Nanobody substitutions against a Pseudomonas DUF6966 domain-containing protein

The starting design is a 115-residue nanobody (VHH) that meets its target, a DUF6966 domain-containing protein from Pseudomonas, with all three CDRs and part of its framework.

Target sequence: MKDIRKISTTLARTAELLRTFGHPQWVDRLEECSLALPQDTAYAFSRLMSLYGGMGSINDVVLYENAKPLLDENNELQGLLSVLHQLCAGSH

Starting design: QVQLQESGGGLVQAGGSLRLSCAVSGITISGLNLYWYRQAPGKQRELVAIIVSSGETAYADSAKGRFTISRDNTKNTVYLQMDNLKPEDTAVYYCNAPYGWPQYWGQGTQVTVSS

This is the structural model for those sequences.
């Protein structure tokens, strides 16, 4: 059984971080997933998992400030993305 | 198919240096952002250094001025030069490429810094 509350909280923090660092298209995609969660978890999880991948995917995002990559913020982002994947990929 | 293999760890006295290598096979690194993490016993894995595909770098505060991440795309290898090592640097070090899913991790290389 997936923990919908924790998934929603983690999505919100991930979106907040991405919004802060200028990634509105990713925020839009995450918010679409979040809005579907109360009613359509299968849709939300499928949409969320489709964001992960190779070059150009959400995994490939690096957060910058003044054209320099950040460290702590990217550590947090990658951790949030890993937690989201773990929470949504588990199933019975 | 994709493998990352860390090497270059070992036992070193405080103040010493090590150069870690991460040989990547199964995928070219030339367009990838690459990372070094470390995990000390009983602690969560923490990000130590980033090198983005364009060559810019970032470091954890604990590593700034002492560690240098670099890449050699022709050898498909990423490096971590660690100078002025401290006992607090003792950990298993992992390279990582979060390109693709699941993310590609190596088995790690142990670094032990004695006082």
């Amino acid at each position: 059984m997936k923990d919908i509350r924790k998934i929603s909280t983690t999505l919100a923090r991930t979106a907040e971080l991405l919004r802060t660092f200028g990634h509105p298209q990713w925020v839009d995609r995450l918010e679409e997933c979040s809005l579907a969660l109360p009613q359509d978890t299968a849709y939300a999880f499928s949409r969320l998992m489709s964001l992960y991948g190779g070059m150009g995917s959400i995994n490939d995002v690096v957060l910058y400030e003044n054209a320099k990559p950040l460290l702590d913020e990217n550590n947090e982002l990658q951790g949030l993305l890993s937690v989201l994947h773990q929470l949504c990929a588990g199933s019975h | 198919q994709v493998q990352l293999q860390e090497s270059g760890g070992g036992l070193v006295q405080a103040g010493g240096s090590l150069r870690l290598s991460c040989a990547v096979s199964g995928i070219t690194i030339s367009g990838l952002n690459l990372y070094w993490y470390r995990q000390a016993p009983g602690k969560q894995r923490e990000l130590v250094a980033i090198i983005v595909s364009s060559g810019e770098t970032a470091y954890a505060d604990s590593a700034k001025g002492r560690f240098t991440i670099s890449r050699d795309n022709t050898k498909n290898t990423v490096y971590l030069q660690m100078d002025n090592l401290k006992p607090e640097d003792t950990a298993v070090y992992y390279c990582n490429a979060p390109y693709g899913w699941p993310q590609y991790w190596g088995q790690g290389t142990q670094v032990t810094v004695s006082s």

Numbering is sequential along each chain and follows no antibody scheme. In CDR1, binder Asn33 hydrogen-bonds to target Asp60 and rests against Val62. CDR2 and framework residues Leu47 and Ala60 cover a patch around target Pro69, Leu71 and Asn74. CDR3 lies along the target's Gly53–Gly54 loop, with binder Trp101 reaching target Tyr52 and His85.

All structures here are computed, and every verdict on binding comes from a prediction of the interface, not a measurement. Each candidate is made from and compared with the best design so far, the parent sequence. Its substitutions, all in the binder, are kept only if it improves on that parent.

Candidate 1. The p.Gly31Glu, p.Ile50Leu, p.Tyr59Ser variant, set against the parent sequence, is predicted to be an equivalent binder. Glu31 lies against target Met55, which glycine only grazed. Leu50 keeps isoleucine's contacts with target Leu71 and Asn74 and adds Pro69, while position 59 remains at the fringe of target Leu71. Binder Asp61 comes close to target Asp72, and that pairing of like charges may offset the added packing.

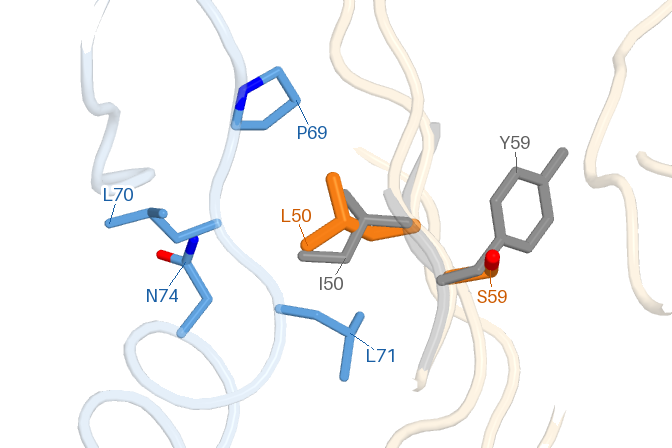
Substitutions p.Ile50Leu and p.Tyr59Ser near target Pro69, Leu71 and Asn74, with old side chains gray, new ones orange and target residues blue. Dashes in these pictures mark polar contacts in a single prediction; the discussion ignores those that don't recur across predictions.

Candidate 2. p.Ile50Asn is a large loss for predicted binding. Ile50 in CDR2 sits against target Leu71 and Asn74, whereas the asparagine variant cannot be placed reliably on the target. Since leucine is tolerated here in candidate 1, the likely requirement is a hydrophobic side chain to cover target Leu71.

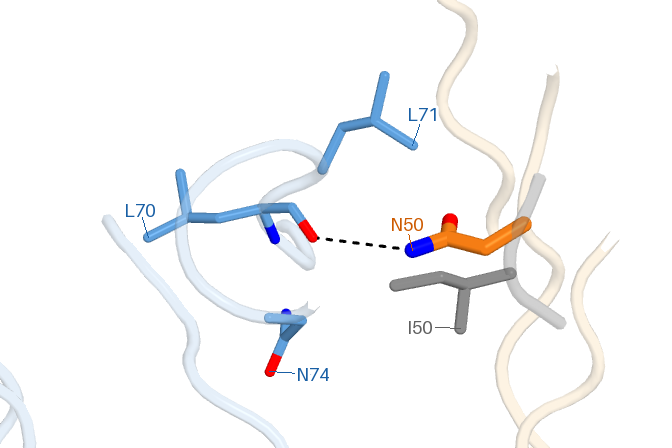
Substitution p.Ile50Asn beside target Leu70, Leu71 and Asn74.

Candidate 3. Honestly, the p.Leu32Ile, p.Glu56Leu, p.Tyr99Arg mutant looks like a wash in the prediction. Arg99 trades tyrosine's contact with target Gly54 for packing against Met55 and a salt bridge to Asp60. Leu56 meets target Pro69 as glutamate did, and neither residue at position 32 has a lasting contact. Binder Val52 slips off target Pro69. Even with a new salt bridge, the set brings no net benefit.

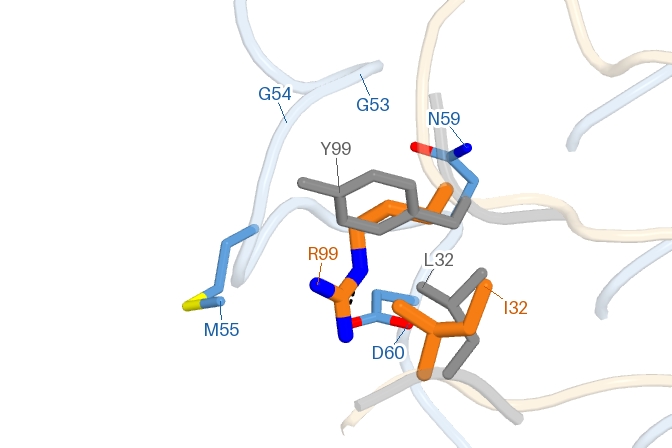
Substitutions p.Tyr99Arg and p.Leu32Ile near target Gly54, Met55 and Asp60.

Candidate 4. Under p.Tyr35Gln, predicted affinity for the target goes down sharply. Tyr35 in CDR1 only brushes target Val61, Val62 and Gln78. Glutamine keeps none of these consistently, and binder Val52 picks up target Tyr64. Such light contacts hardly explain so large a drop, though the ring may fill space or support neighbouring binder residues.

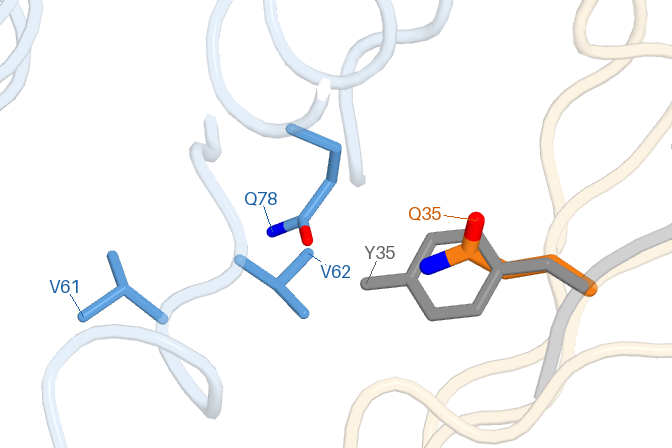
Substitution p.Tyr35Gln facing target Val61, Val62 and Gln78.

Candidate 5. The p.Pro98Gln variant is expected to bind about as well as the parent sequence. Pro98 in CDR3 skims target Gly53 and Asn59, while glutamine hydrogen-bonds to target Gln78. The backbones of binder Gly100 and Trp101 also gain bonds, to target Asp60 and Gly53 respectively. However, binder Asn33 loses its bond to Asp60, Val52 leaves target Val62, and Tyr99 leaves target Gly54. The gains and losses appear to cancel.

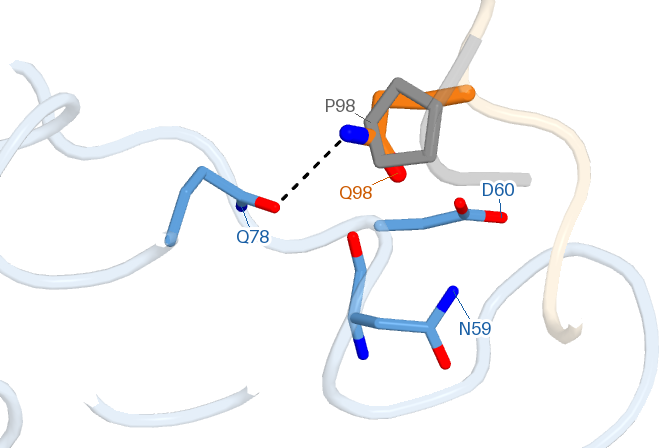
Substitution p.Pro98Gln among target Asn59, Asp60 and Gln78.

Candidate 6. p.Tyr99Gly is a gain for predicted binding. Where tyrosine leaned on target Gly54, Gly99 forms a backbone-to-backbone hydrogen bond with target Met55. Binder Tyr35 now settles against target Gln78, and Trp101 against target Gly53. Removing the side chain plausibly lets CDR3 fit more closely against this glycine-rich loop. The substitution is carried forward into the new parent sequence.

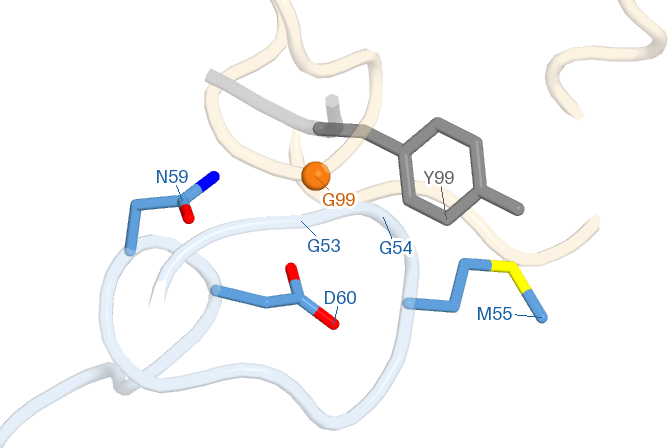
Substitution p.Tyr99Gly along target Gly53, Gly54 and Met55.

Candidate 7. The p.Val52Ala mutant looks like a step backward for modelled binding. Val52 in CDR2 bridges target Val62 and Pro69, but alanine only grazes Tyr64. Binder Tyr35 and Pro98 both lose target Gln78, and Pro98 loses its backbone bond to target Asn59. New contacts from Pro98 to target Asp60 and from Pro102 to target His85 do not compensate. A methyl group is probably too small for this hydrophobic spot.

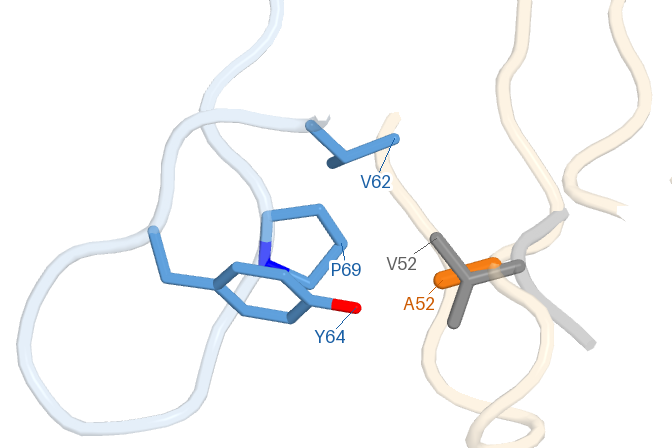
Substitution p.Val52Ala near target Val62, Tyr64 and Pro69.

Candidate 8. Under p.Asn33Arg, p.Val52Gly and p.Pro98Ile, computed affinity falls steeply, and no dependable binding arrangement emerges. In the parent, Asn33 bonds to both the side chain and backbone of target Asp60, Val52 covers target Val62 and Pro69, and Pro98 engages target Asn59 and Gln78. Glycine at 52 is suspect given the alanine result, but the blame cannot be divided.

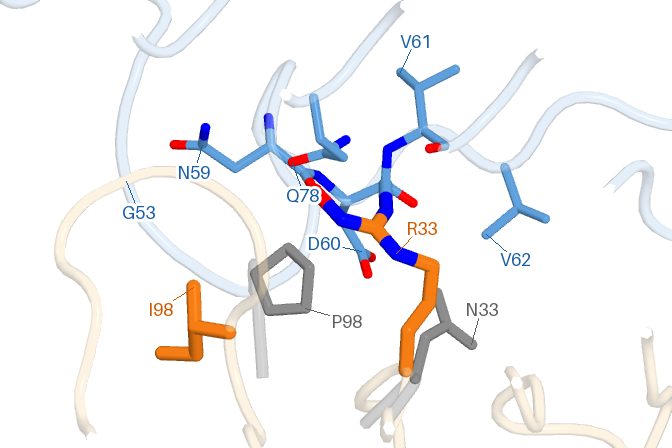
Substitutions p.Asn33Arg and p.Pro98Ile near target Asn59, Asp60, Val62 and Gln78.

Candidate 9. The p.Leu32His, p.Tyr35Phe, p.Gly99Leu variant, set against the parent sequence, is predicted to be a weaker binder. His32 has a looser hold on target Met55 than leucine has in this parent, and Phe35 loosens the contact with target Gln78. Leu99 lies against target Gly54 and Asp60, and its backbone bond moves from Met55 to Gly54. Binder Trp101 gains a hydrogen bond to target His85 but leaves Gly53, and binder Asn33 loses a bond to Asp60. Added bulk at 99 may displace the loop, although it is not tested alone.

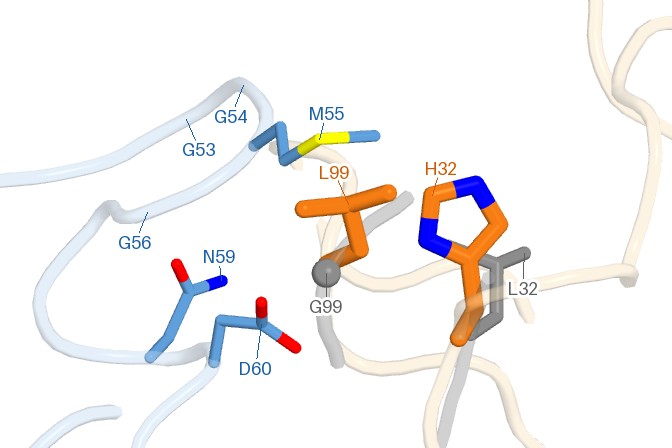
Substitutions p.Gly99Leu and p.Leu32His around target Gly54, Met55 and Asp60.

Candidate 10. Together, p.Gly31Glu, p.Asn33Lys and p.Tyr59Phe are a heavy loss for predicted binding. Lys33 gives up asparagine's bonds to target Asp60 and bonds to the backbone of Asn59 and Val61 instead. Glu31 meets target Met55 as binder Leu32 leaves it, and Phe59 stays peripheral. Binder Tyr37, Trp101 and Gln103 gain hydrogen bonds, but Leu47 loses contacts with target Asn74 and Asn75. Glu31 is tolerated in candidate 1, so Lys33 is the likeliest cause, perhaps being too long for the site.

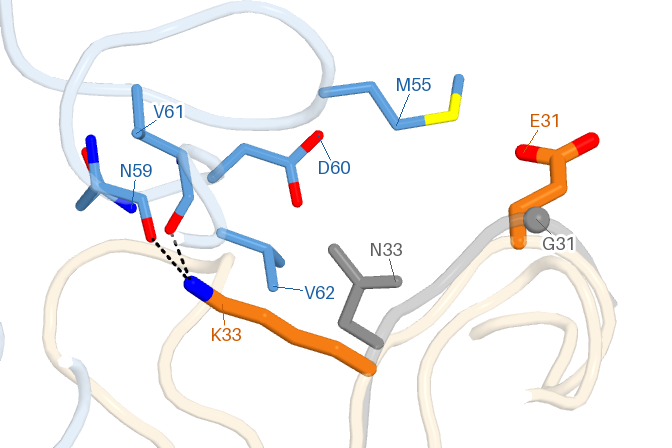
Substitutions p.Asn33Lys and p.Gly31Glu near target Met55, Asn59, Asp60 and Val61.

Candidate 11. Honestly, the p.Pro98Asp mutant looks like a step backward in the model. Proline's backbone bond to target Asn59 and its contact with Gln78 give way to an aspartate that touches target Gly54 and sits near the like-charged Asp60. Binder Leu32 and Gly99 both lose target Met55, and Tyr35 loses Gln78. Uncharged glutamine is tolerated in the earlier parent, which suggests that repulsion matters more than the loss of the proline ring.

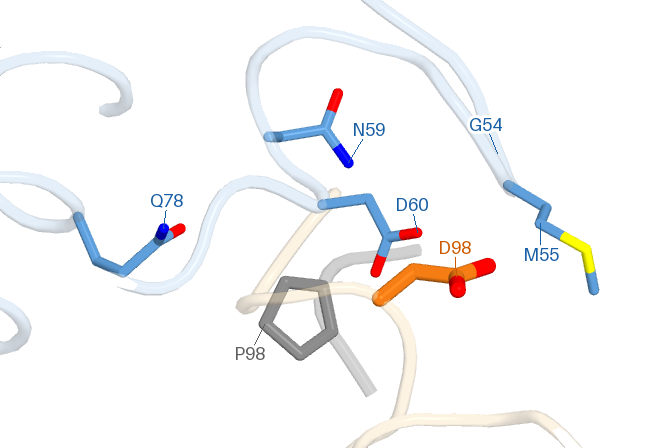
Substitution p.Pro98Asp near target Gly54, Asn59, Asp60 and Gln78.

Candidate 12. Under p.Gly31Ser, p.Leu34Ile and p.Glu56Leu, predicted affinity for the target goes up. Ser31 makes fuller contact with target Met55 than glycine did, and binder Ile27 joins it there. Leu56 replaces a charged group with a hydrophobic one against target Pro69. Position 34 stays out of steady contact, and binder Leu47 loses a backbone bond to target Asn75. Better nonpolar packing may explain the gain, but no substitution is isolated, and Leu56 also appears in the neutral candidate 3. All three enter the parent sequence.

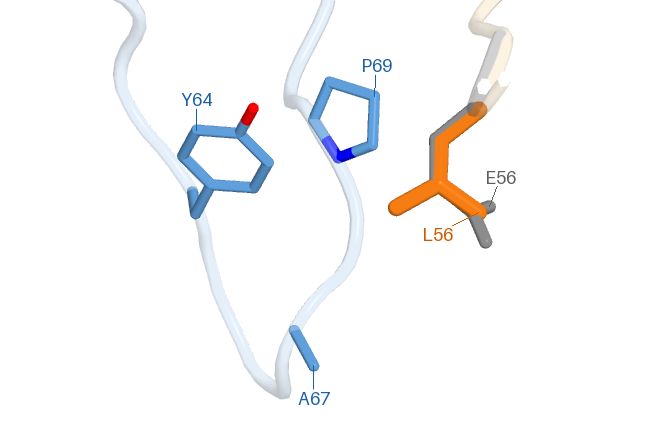
Substitution p.Glu56Leu beside target Tyr64, Ala67 and Pro69.

Candidate 13. The p.Pro98Glu variant is predicted to be a much weaker binder than the parent sequence. Glutamate only skims target Asn59, Asp60 and Gln78, without proline's backbone bond to Asn59. Binder Ile27 and Leu32 also come away from target Met55. Both acidic residues now fare poorly where glutamine does not, consistent with target Asp60 repelling negative charge at this position.

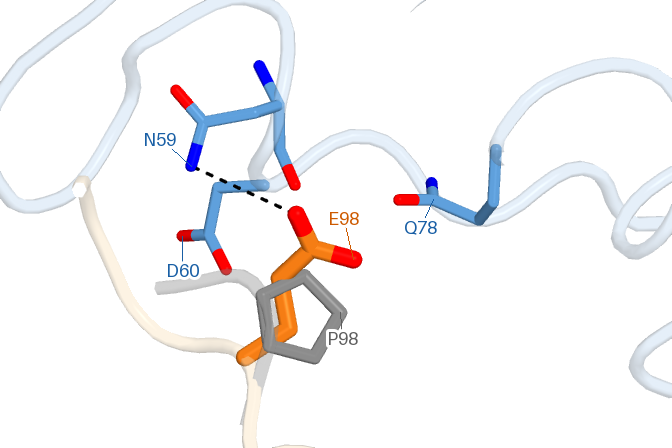
Substitution p.Pro98Glu among target Asn59, Asp60 and Gln78.

Candidate 14. p.Val52Glu is a major loss for computed binding. Valine's seat between target Val62 and Pro69 is nonpolar, and with glutamate the model finds no convincing way to dock the nanobody. Burying a carboxylate there is probably costly. Taken with the alanine result, the site appears to need both hydrophobic character and enough volume.

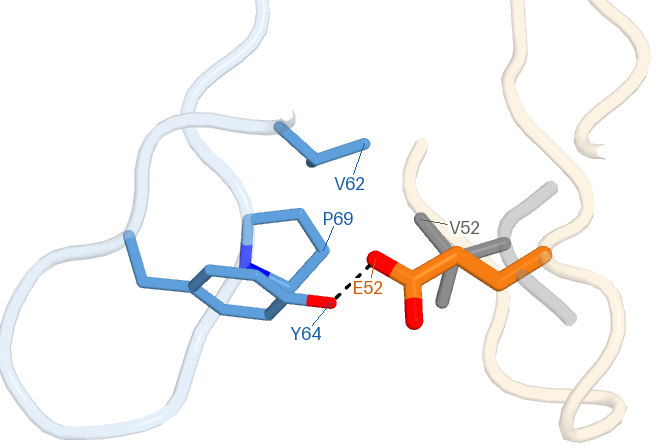
Substitution p.Val52Glu near target Val62, Tyr64 and Pro69.

Candidate 15. The p.Leu56Arg, p.Ala58Asp, p.Gly99Asp mutant looks like a long step backward in the prediction. Its placement is too uncertain for contacts to be read. Charges replace Leu56 and Ala58, which cover target Pro69 and, for Ala58, Leu71, while another replaces the glycine bonded to target Met55. Asp58 on a hydrophobic patch and Asp99 near target Asp60 are both plausible causes.

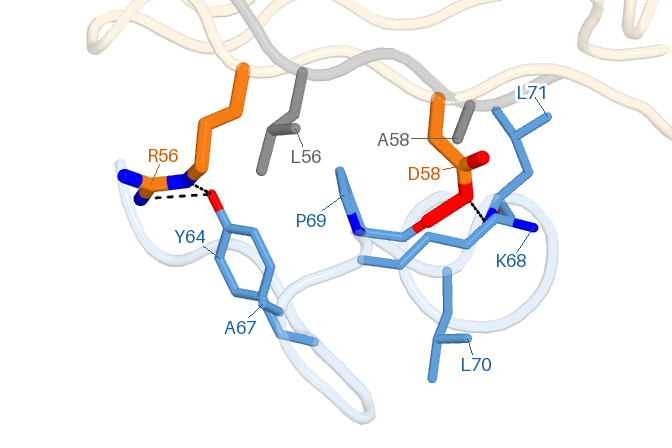
Substitutions p.Ala58Asp and p.Leu56Arg along target Lys68, Pro69 and Leu71.

Candidate 16. Under p.Leu32Arg, p.Ala58Tyr and p.Gly99Arg, expected affinity drops far below that of the parent sequence, and the modelled complex is unreliable. Leu32 and Gly99 both engage target Met55 in the parent, and Ala58 fits against target Pro69 and Leu71. Arg99 is tolerated in candidate 3, on an earlier parent, so crowding by Tyr58 or charge at 32 may matter more. Neither is tested alone.

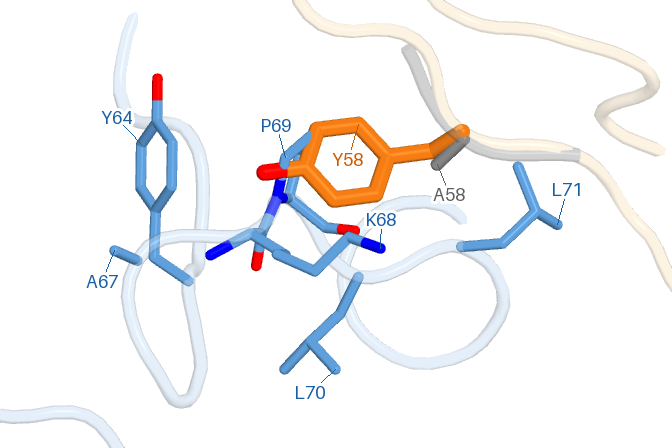
Substitution p.Ala58Tyr, laid onto the earlier design's pose, beside target Pro69, Leu70 and Leu71.

The best design overall is candidate 12, carrying p.Gly31Ser, p.Leu34Ile, p.Glu56Leu and p.Tyr99Gly. It is predicted to bind far better than the starting design, and its interface is modelled with confidence.

Final design: QVQLQESGGGLVQAGGSLRLSCAVSGITISSLNIYWYRQAPGKQRELVAIIVSSGLTAYADSAKGRFTISRDNTKNTVYLQMDNLKPEDTAVYYCNAPGGWPQYWGQGTQVTVSS

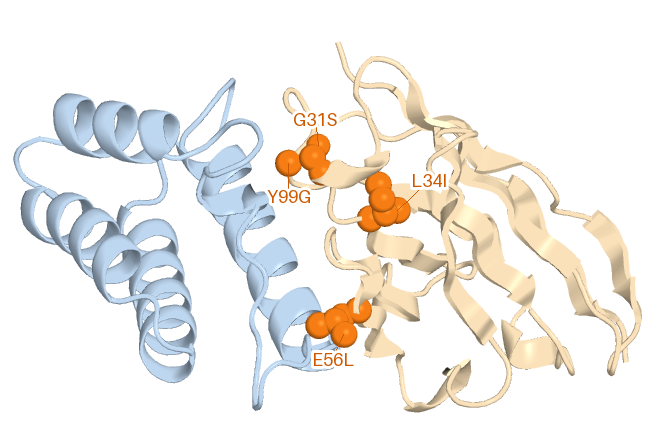
The final complex, with the target pale blue, the binder pale orange and side chains that differ from the start as orange spheres.

Against this target, the predictions favor nonpolar cover for the patch formed by Val62, Pro69 and Leu71. Binder Ile50 and Val52 are central to it, with Leu47, Leu56, Ala58 and Ala60 around them. At the target's Gly53–Met55 loop, they favor glycine at binder position 99, bonding through its backbone, with Ile27, Ser31 and Leu32 gathered around Met55. They also favor keeping Asn33 as the hydrogen-bond partner of target Asp60, and Tyr35 and an uncharged residue such as Pro98 against target Gln78. Trp101, never varied, spans target Tyr52 to His85.

The clearest things to avoid, by the same predictions, are asparagine at binder position 50, a smaller or acidic residue at 52, glutamine at 35 and negative charge at 98. Long basic residues at 33 and bulky or charged ones at 58 also look unfavorable, though they appear only in combination with other substitutions.